The target is an N-acetyltransferase from Nitrososphaerota, or possibly one domain of it: MKNDEIFVKLRSVKKSDCIFLYDLLKERDPRANISHKKMPSFAQHVKFVMSKPYSKWYIIETFKNAVGSIYLTKDNEIGIFIKKDLHGKGIASLAINLLMKKHPRFRYLANVNPKNKKSIQFFKNQKFHLIQHTYELEK

The starting design is a 117-residue nanobody: QVQLVESGGGLVQAGDSLRLSCAASGRALSAKWMGWFRQAPGKERERVASIWGRSGATDYADSVKGRFTISRDNAKRTLYLQMNTLKPEDTAVYYCAANLAEYEIYWGQGTQVTVSS

Folding the sequences together gives this model.
Amino acid sequence: MKNDEIFVKLRSVKKSDCIFLYDLLKERDPRANISHKKMPSFAQHVKFVMSKPYSKWYIIETFKNAVGSIYLTKDNEIGIFIKKDLHGKGIASLAINLLMKKHPRFRYLANVNPKNKKSIQFFKNQKFHLIQHTYELEK
Amino acid sequence: QVQLVESGGGLVQAGDSLRLSCAASGRALSAKWMGWFRQAPGKERERVASIWGRSGATDYADSVKGRFTISRDNAKRTLYLQMNTLKPEDTAVYYCAANLAEYEIYWGQGTQVTVSS
Repeated sequence: MKNDEIFVKLRSVKKSDCIFLYDLLKERDPRANISHKKMPSFAQHVKFVMSKPYSKWYIIETFKNAVGSIYLTKDNEIGIFIKKDLHGKGIASLAINLLMKKHPRFRYLANVNPKNKKSIQFFKNQKFHLIQHTYELEK
Repeated sequence: QVQLVESGGGLVQAGDSLRLSCAASGRALSAKWMGWFRQAPGKERERVASIWGRSGATDYADSVKGRFTISRDNAKRTLYLQMNTLKPEDTAVYYCAANLAEYEIYWGQGTQVTVSS
């Protein structure tokens, strides 16, 4: 295959993907996390995956290798995560375009931690616009 | 701080209707989604229906589409599952669930639904 072309596929998350998704979560920069403060146990992770917490949840594959995950909620929210060693190769852009083609919506949203500068730039490059700031007071 | 209490289960005949209720309190009221799950003996818990907090959009398992309706009354802080045309294969413990955030799912105690043929 030529180096200039990356072929990306989306396939639905299965129970057998829990290990890959857990390893992907371990790589995640803590600044990318919006909600949880600590790494869940593998048991908690499996329970979460099996609850089918998103409307659409896919493994991103290149040449049958799992390289990331992408999801879409019924509230039009996208989350996307790529293996760290594969960042900067256009995989995320291809995956989000495939997701939008498979699931047309009147709009798409992304919740991004304000400290996650890479994700902010990625979504700006995808033509997303900032629409709100959410402030938390924890009692 | 999060409480989910199901009610409305029982024994019914095939073809009957039943409505389940889930009283929600605390942080459950701001859930990203709420839903109904069921678990039959010897089987894994499966999603039956869900409703999304912002849009109100719903999802249903294929086995219940057209027969079950999920709804929410925010004023009463109650989630409902209207189950019509019940079948013996709908027999299960039904659980209310609320997802507040990634990896933060809370469950009720469950209510038994038994459908006799």

All structures and binding outcomes here are computed, not measured.

The binder's CDR2 sits against the target segment around K74 and D75. In CDR3, binder Y103 nestles among target L25, H36, P40, H45 and F48, while binder E102 pairs with target R28. In CDR1, binder K32 forms a salt bridge with target E77, and binder W33 rests on target P53.

## Trial 1: S55L

Here is what S55L does to this binder: it sharply lowers predicted affinity. Binder S55, in CDR2, hydrogen-bonds to target D75 through both backbone and side chain. The variant has no reliable pose, but replacing a hydroxyl with a greasy group beside a carboxylate is a plausible cost. The starting design remains the reference, the best so far.

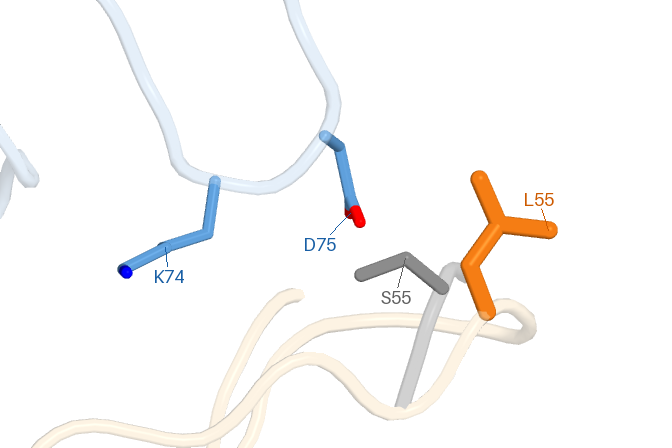
S55L is overlaid on the earlier pose near target K74 and D75, with the old side chain gray, the new one orange and target residues blue. The close-ups each come from a single predicted structure, whose polar contacts are dashed; the text goes by what most predictions agree on, which may be fewer bonds.

## Trial 2: R54D/S55T

Modeled here is R54D/S55T, and it appears to impair binding severely. Both original CDR2 residues hydrogen-bond to target D75, and the variant cannot be placed with confidence. Aspartate removes a positive charge near target R107 but may repel target D75, while threonine adds a branch that could crowd the loop. Neither mutation is kept.

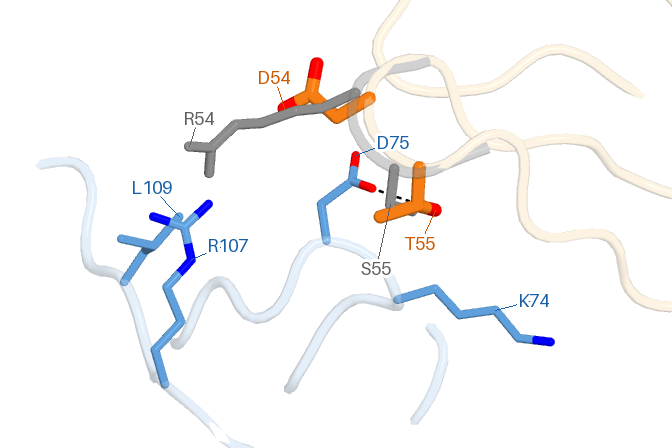
R54D/S55T is shown with target K74, D75, R107 and L109.

## Trial 3: A57G/N99F

The binder bearing A57G/N99F is predicted to engage the target more tightly than the reference does. In CDR3, N99 only grazes target F48, whereas phenylalanine lies against target F48, P53 and Y54. In CDR2, glycine gives up most of alanine's contact with target K74. Covering the hydrophobic patch plausibly outweighs that loss, though neither mutation is tested alone. Both enter the reference.

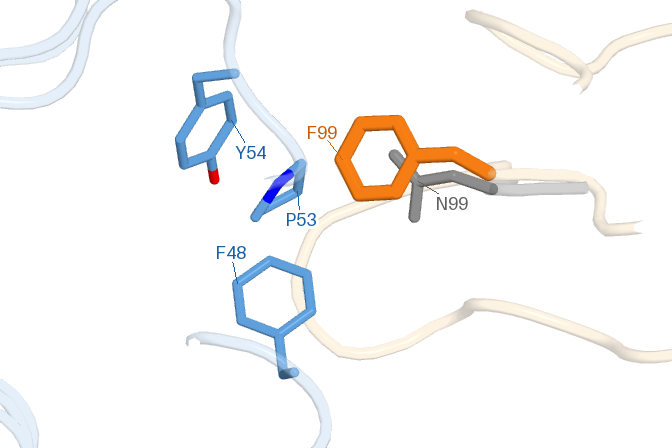
N99F is shown with target F48, P53 and Y54.

## Trial 4: E102K/Y103F

E102K/Y103F is expected to be highly detrimental to binding relative to the reference. Binder E102 has a salt bridge to target R28 and a hydrogen bond to target H36, and binder Y103 hydrogen-bonds to target H45. No dependable pose emerges. Lysine would face a like charge and phenylalanine lacks the hydroxyl, so either could contribute. The pair is dropped.

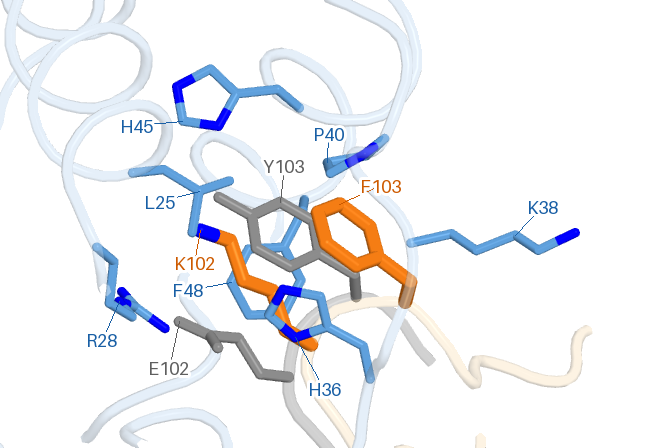
E102K/Y103F is overlaid on the earlier pose near target R28, H36, H45 and F48.

## Trial 5: G53R

Here is what G53R does: it raises predicted affinity. This CDR2 position only brushes target D75, as glycine or as arginine. Elsewhere, binder framework residue R47 gains contact with target K52, and binder Y103 loses contact with target H36. These shifts do not clearly explain the gain. R53 joins the reference.

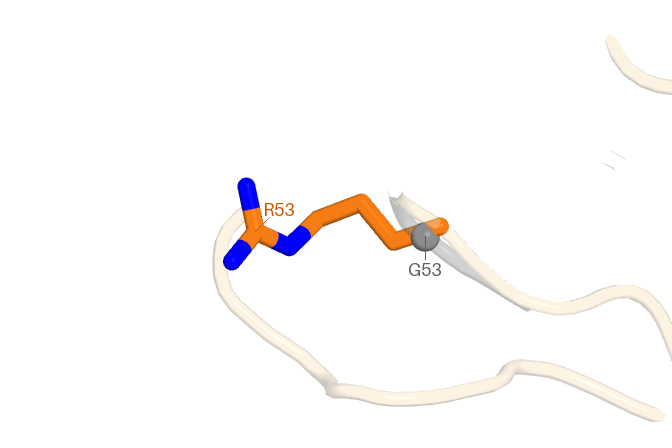
G53R is shown with no target residue near enough to draw.

## Trial 6: G57P/E104R

The modeled change is G57P/E104R, which appears to weaken binding greatly. Binder G57 skims target K74, binder E104 in CDR3 has no stable partner, and the variant's placement is uncertain. Contacts therefore explain little, although proline might strain CDR2 and the charge reversal might suit this lysine-rich surface poorly. The reference stands.

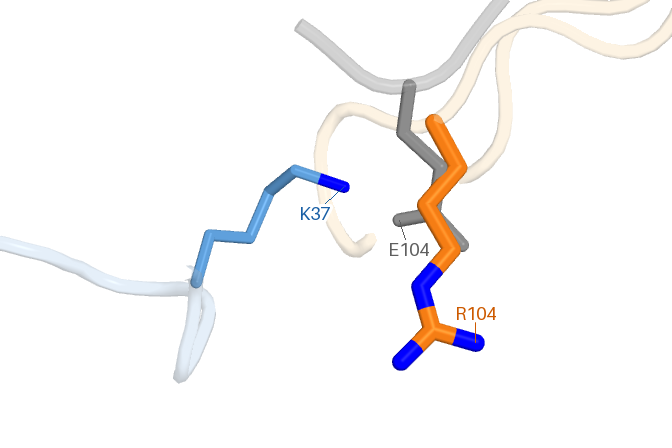
E104R is overlaid on the earlier pose near target K37.

## Trial 7: D59Y

The binder bearing D59Y is predicted to hold the target far less tightly than the reference does. Binder D59, in CDR2, lies against target K74 and forms a salt bridge with it, while tyrosine hardly reaches that lysine. Binder Y103 regains target H36, but losing the charge pair probably matters more. D59 stays.

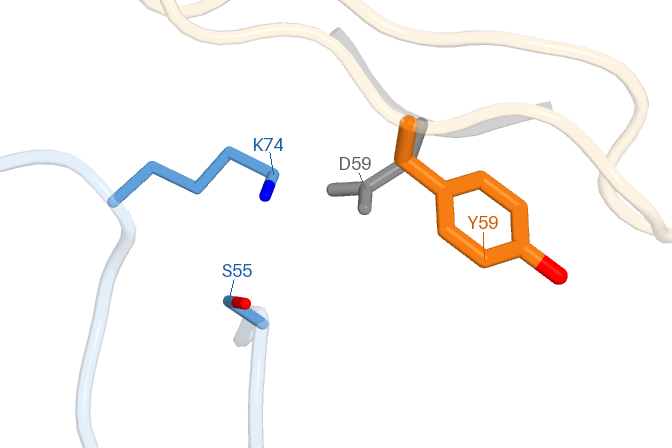
D59Y is shown with target S55 and K74.

## Trial 8: S55W/Y103F

Relative to the reference, S55W/Y103F is expected to be very harmful to binding. Binder S55 now hydrogen-bonds to the target's K74 backbone as well as its D75, and binder Y103 bonds to target H45. Both mutations remove a hydroxyl, and tryptophan adds considerable bulk. Without a trustworthy pose, these are only possible causes. Neither mutation is retained.

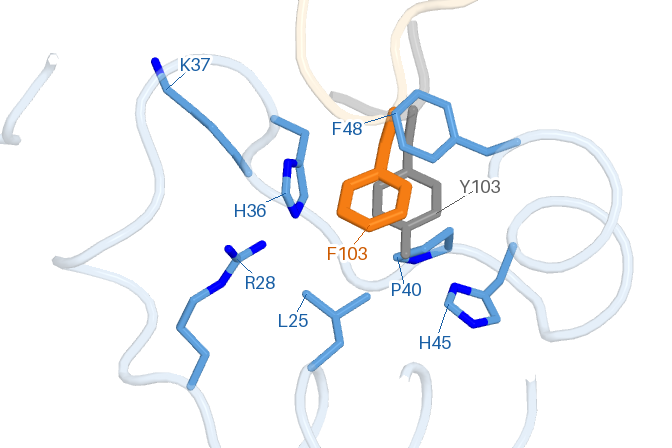
Y103F is shown with target L25, H36, P40, H45 and F48.

## Trial 9: W52Q/T58E

Here is the effect of W52Q/T58E: predicted affinity falls steeply. Binder W52 spans target Y54, T73, K74 and D75, but glutamine reaches only the last two. Binder position 58 loses its backbone hydrogen bond to target K74, and neighboring binder R54 and S55 also shed contacts. Together the mutations seem to loosen CDR2, and both are discarded.

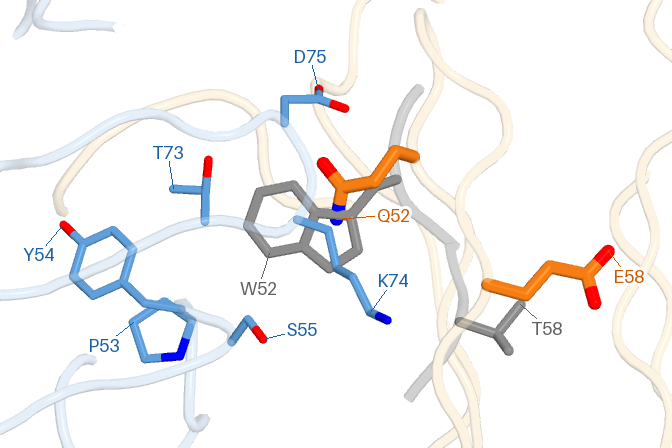
W52Q/T58E is shown with target Y54, T73, K74 and D75.

## Trial 10: G57R/Y103N

Modeled in this case is G57R/Y103N, and it appears to impair binding heavily. Asparagine is probably too small and polar to replace the binder's Y103 ring among target L25, P40, H45 and F48. Arginine would bring positive charge near target K74, which glycine scarcely meets. There is no convincing pose to check either idea against, and the reference is unchanged.

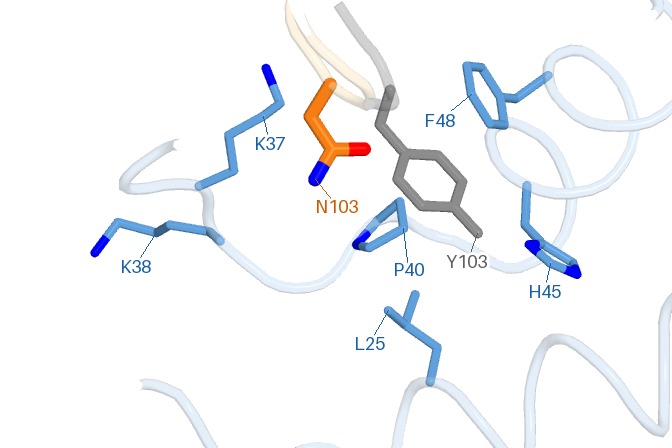
Y103N is overlaid on the earlier pose near target L25, P40, H45 and F48.

## Trial 11: S55G

The binder bearing S55G is computed to engage the target much less tightly than the reference does. Glycine keeps none of serine's hydrogen bonds to target K74 and D75, even the one made by its backbone. Binder W52 also loses target D75, and binder R47 loses target K52. The serine side chain may help hold the loop in position, and it stays.

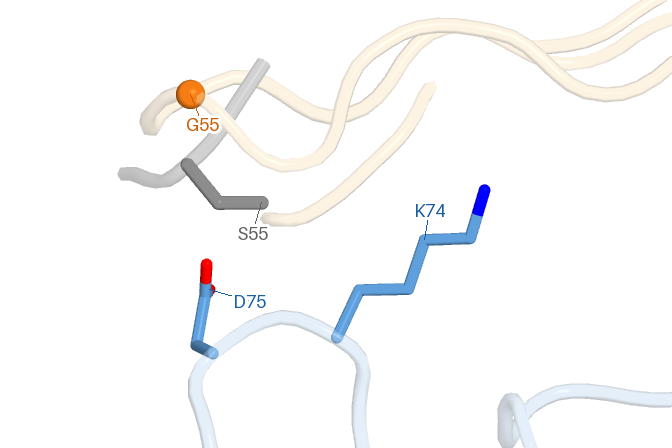
S55G is shown with target K74 and D75.

## Trial 12: Y103W/I105W

Y103W/I105W is predicted to be strongly detrimental to binding compared with the reference. Both original CDR3 residues lean on target F48, and the tyrosine also hydrogen-bonds to target H45. Two tryptophans may overfill this space, though the variant's pose is too uncertain to tell. Neither carries forward.

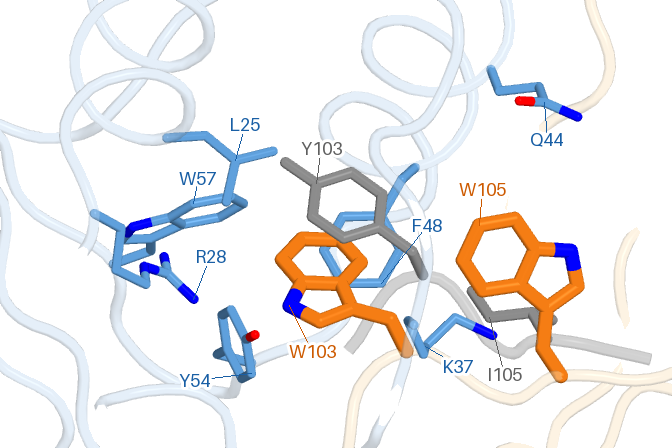
Y103W/I105W is overlaid on the earlier pose near target L25, R28, Q44 and F48.

## Trial 13: A101M/Y103F

Here is what A101M/Y103F does: it greatly reduces predicted affinity. In CDR3, methionine settles against target S35, where alanine only grazes target S35 and F48. Phenylalanine keeps the tyrosine ring's neighbors and adds target H36, but loses the hydrogen bond to target H45. That bond may matter beyond the ring's packing, although methionine could also be responsible. The reference holds.

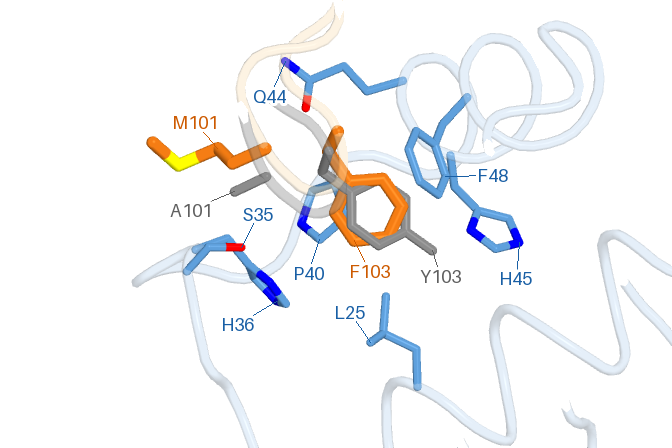
A101M/Y103F is shown with target S35, H36, H45 and F48.

## Trial 14: S55Y/F99M

Modeled here is S55Y/F99M, and it appears to enhance binding. Tyrosine keeps the backbone hydrogen bond to target D75 and gives up serine's other bonds. In exchange, its ring lies along target D75 and N76, and it hydrogen-bonds to target R107. Methionine keeps target F48 but releases target P53.

Nearby, binder W52 picks up target P53, binder R54 meets target L109, and binder D59 hydrogen-bonds to target S55. Tyrosine's pairing of a ring with a far-reaching hydroxyl may distinguish it from leucine, threonine, tryptophan and glycine here, but its effect cannot be separated from that of F99M. Both enter the reference.

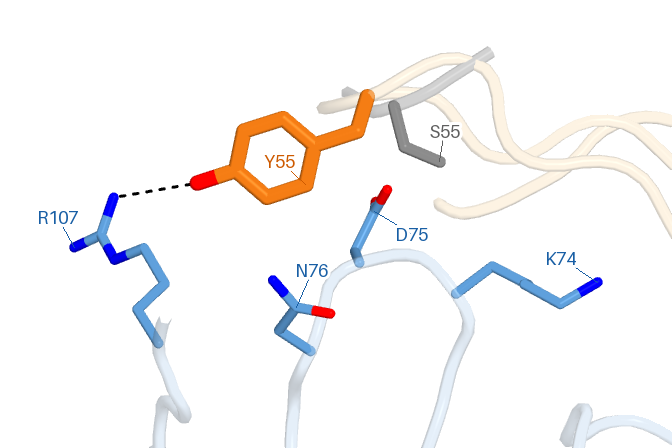
S55Y is shown with target K74, D75, N76 and R107.

## Trial 15: W33Y/T58D

The binder bearing W33Y/T58D is predicted to engage the target far less tightly than the reference does. Binder W33 rests on target P53 and hydrogen-bonds to its backbone, while the backbone of binder T58 bonds to target K74. Tyrosine may miss the indole's bonding geometry, and aspartate may disturb CDR2, but no reliable pose settles the question. Both are rejected.

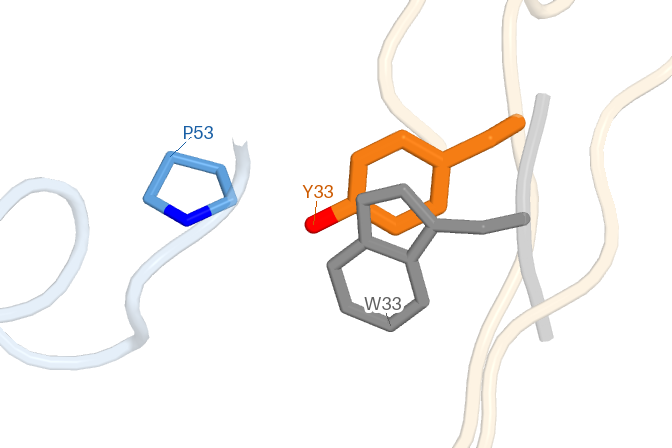
W33Y is shown with target P53.

## The resulting design

The best design comes from trial 14 and carries G53R/S55Y/A57G/N99M. Its predicted binding is far better than that of the start, and its modeled interface is confident.

Final sequence: QVQLVESGGGLVQAGDSLRLSCAASGRALSAKWMGWFRQAPGKERERVASIWRRYGGTDYADSVKGRFTISRDNAKRTLYLQMNTLKPEDTAVYYCAAMLAEYEIYWGQGTQVTVSS

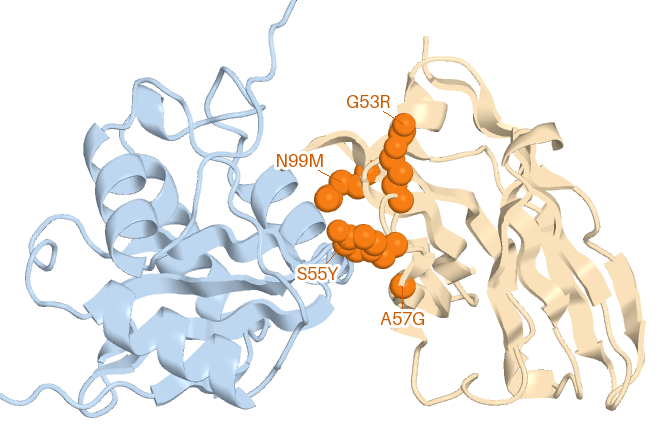
The final complex is shown with the target pale blue, the binder pale orange and side chains that differ from the start as orange spheres.

## What the target wants

Around target K74 and D75, the predictions favor a CDR2 with a broad aromatic at 52, an acid at 59, and backbone hydrogen bonds from 54, 55 and 58. Binder position 55 appears to need a well-placed hydroxyl, from serine bonding to target D75 or tyrosine reaching target R107. Arginine is favored over glycine at binder 53, for unclear reasons.

Around target F48, they favor hydrophobic side chains at binder 99 and 105, a tyrosine at 103 that bonds to target H45, and an acid at 102 facing target R28. The best design also keeps binder W33 on target P53 and binder K32 beside target E77. Support for these positions rests on contacts or paired mutations.

The clearest changes to avoid in the binder are leucine or glycine at 55 and tyrosine at 59, each tested alone. Paired trials also argue against acids at 54 or 58, proline or arginine at 57, positive charge at 102 or 104, and replacing W33, W52 or Y103.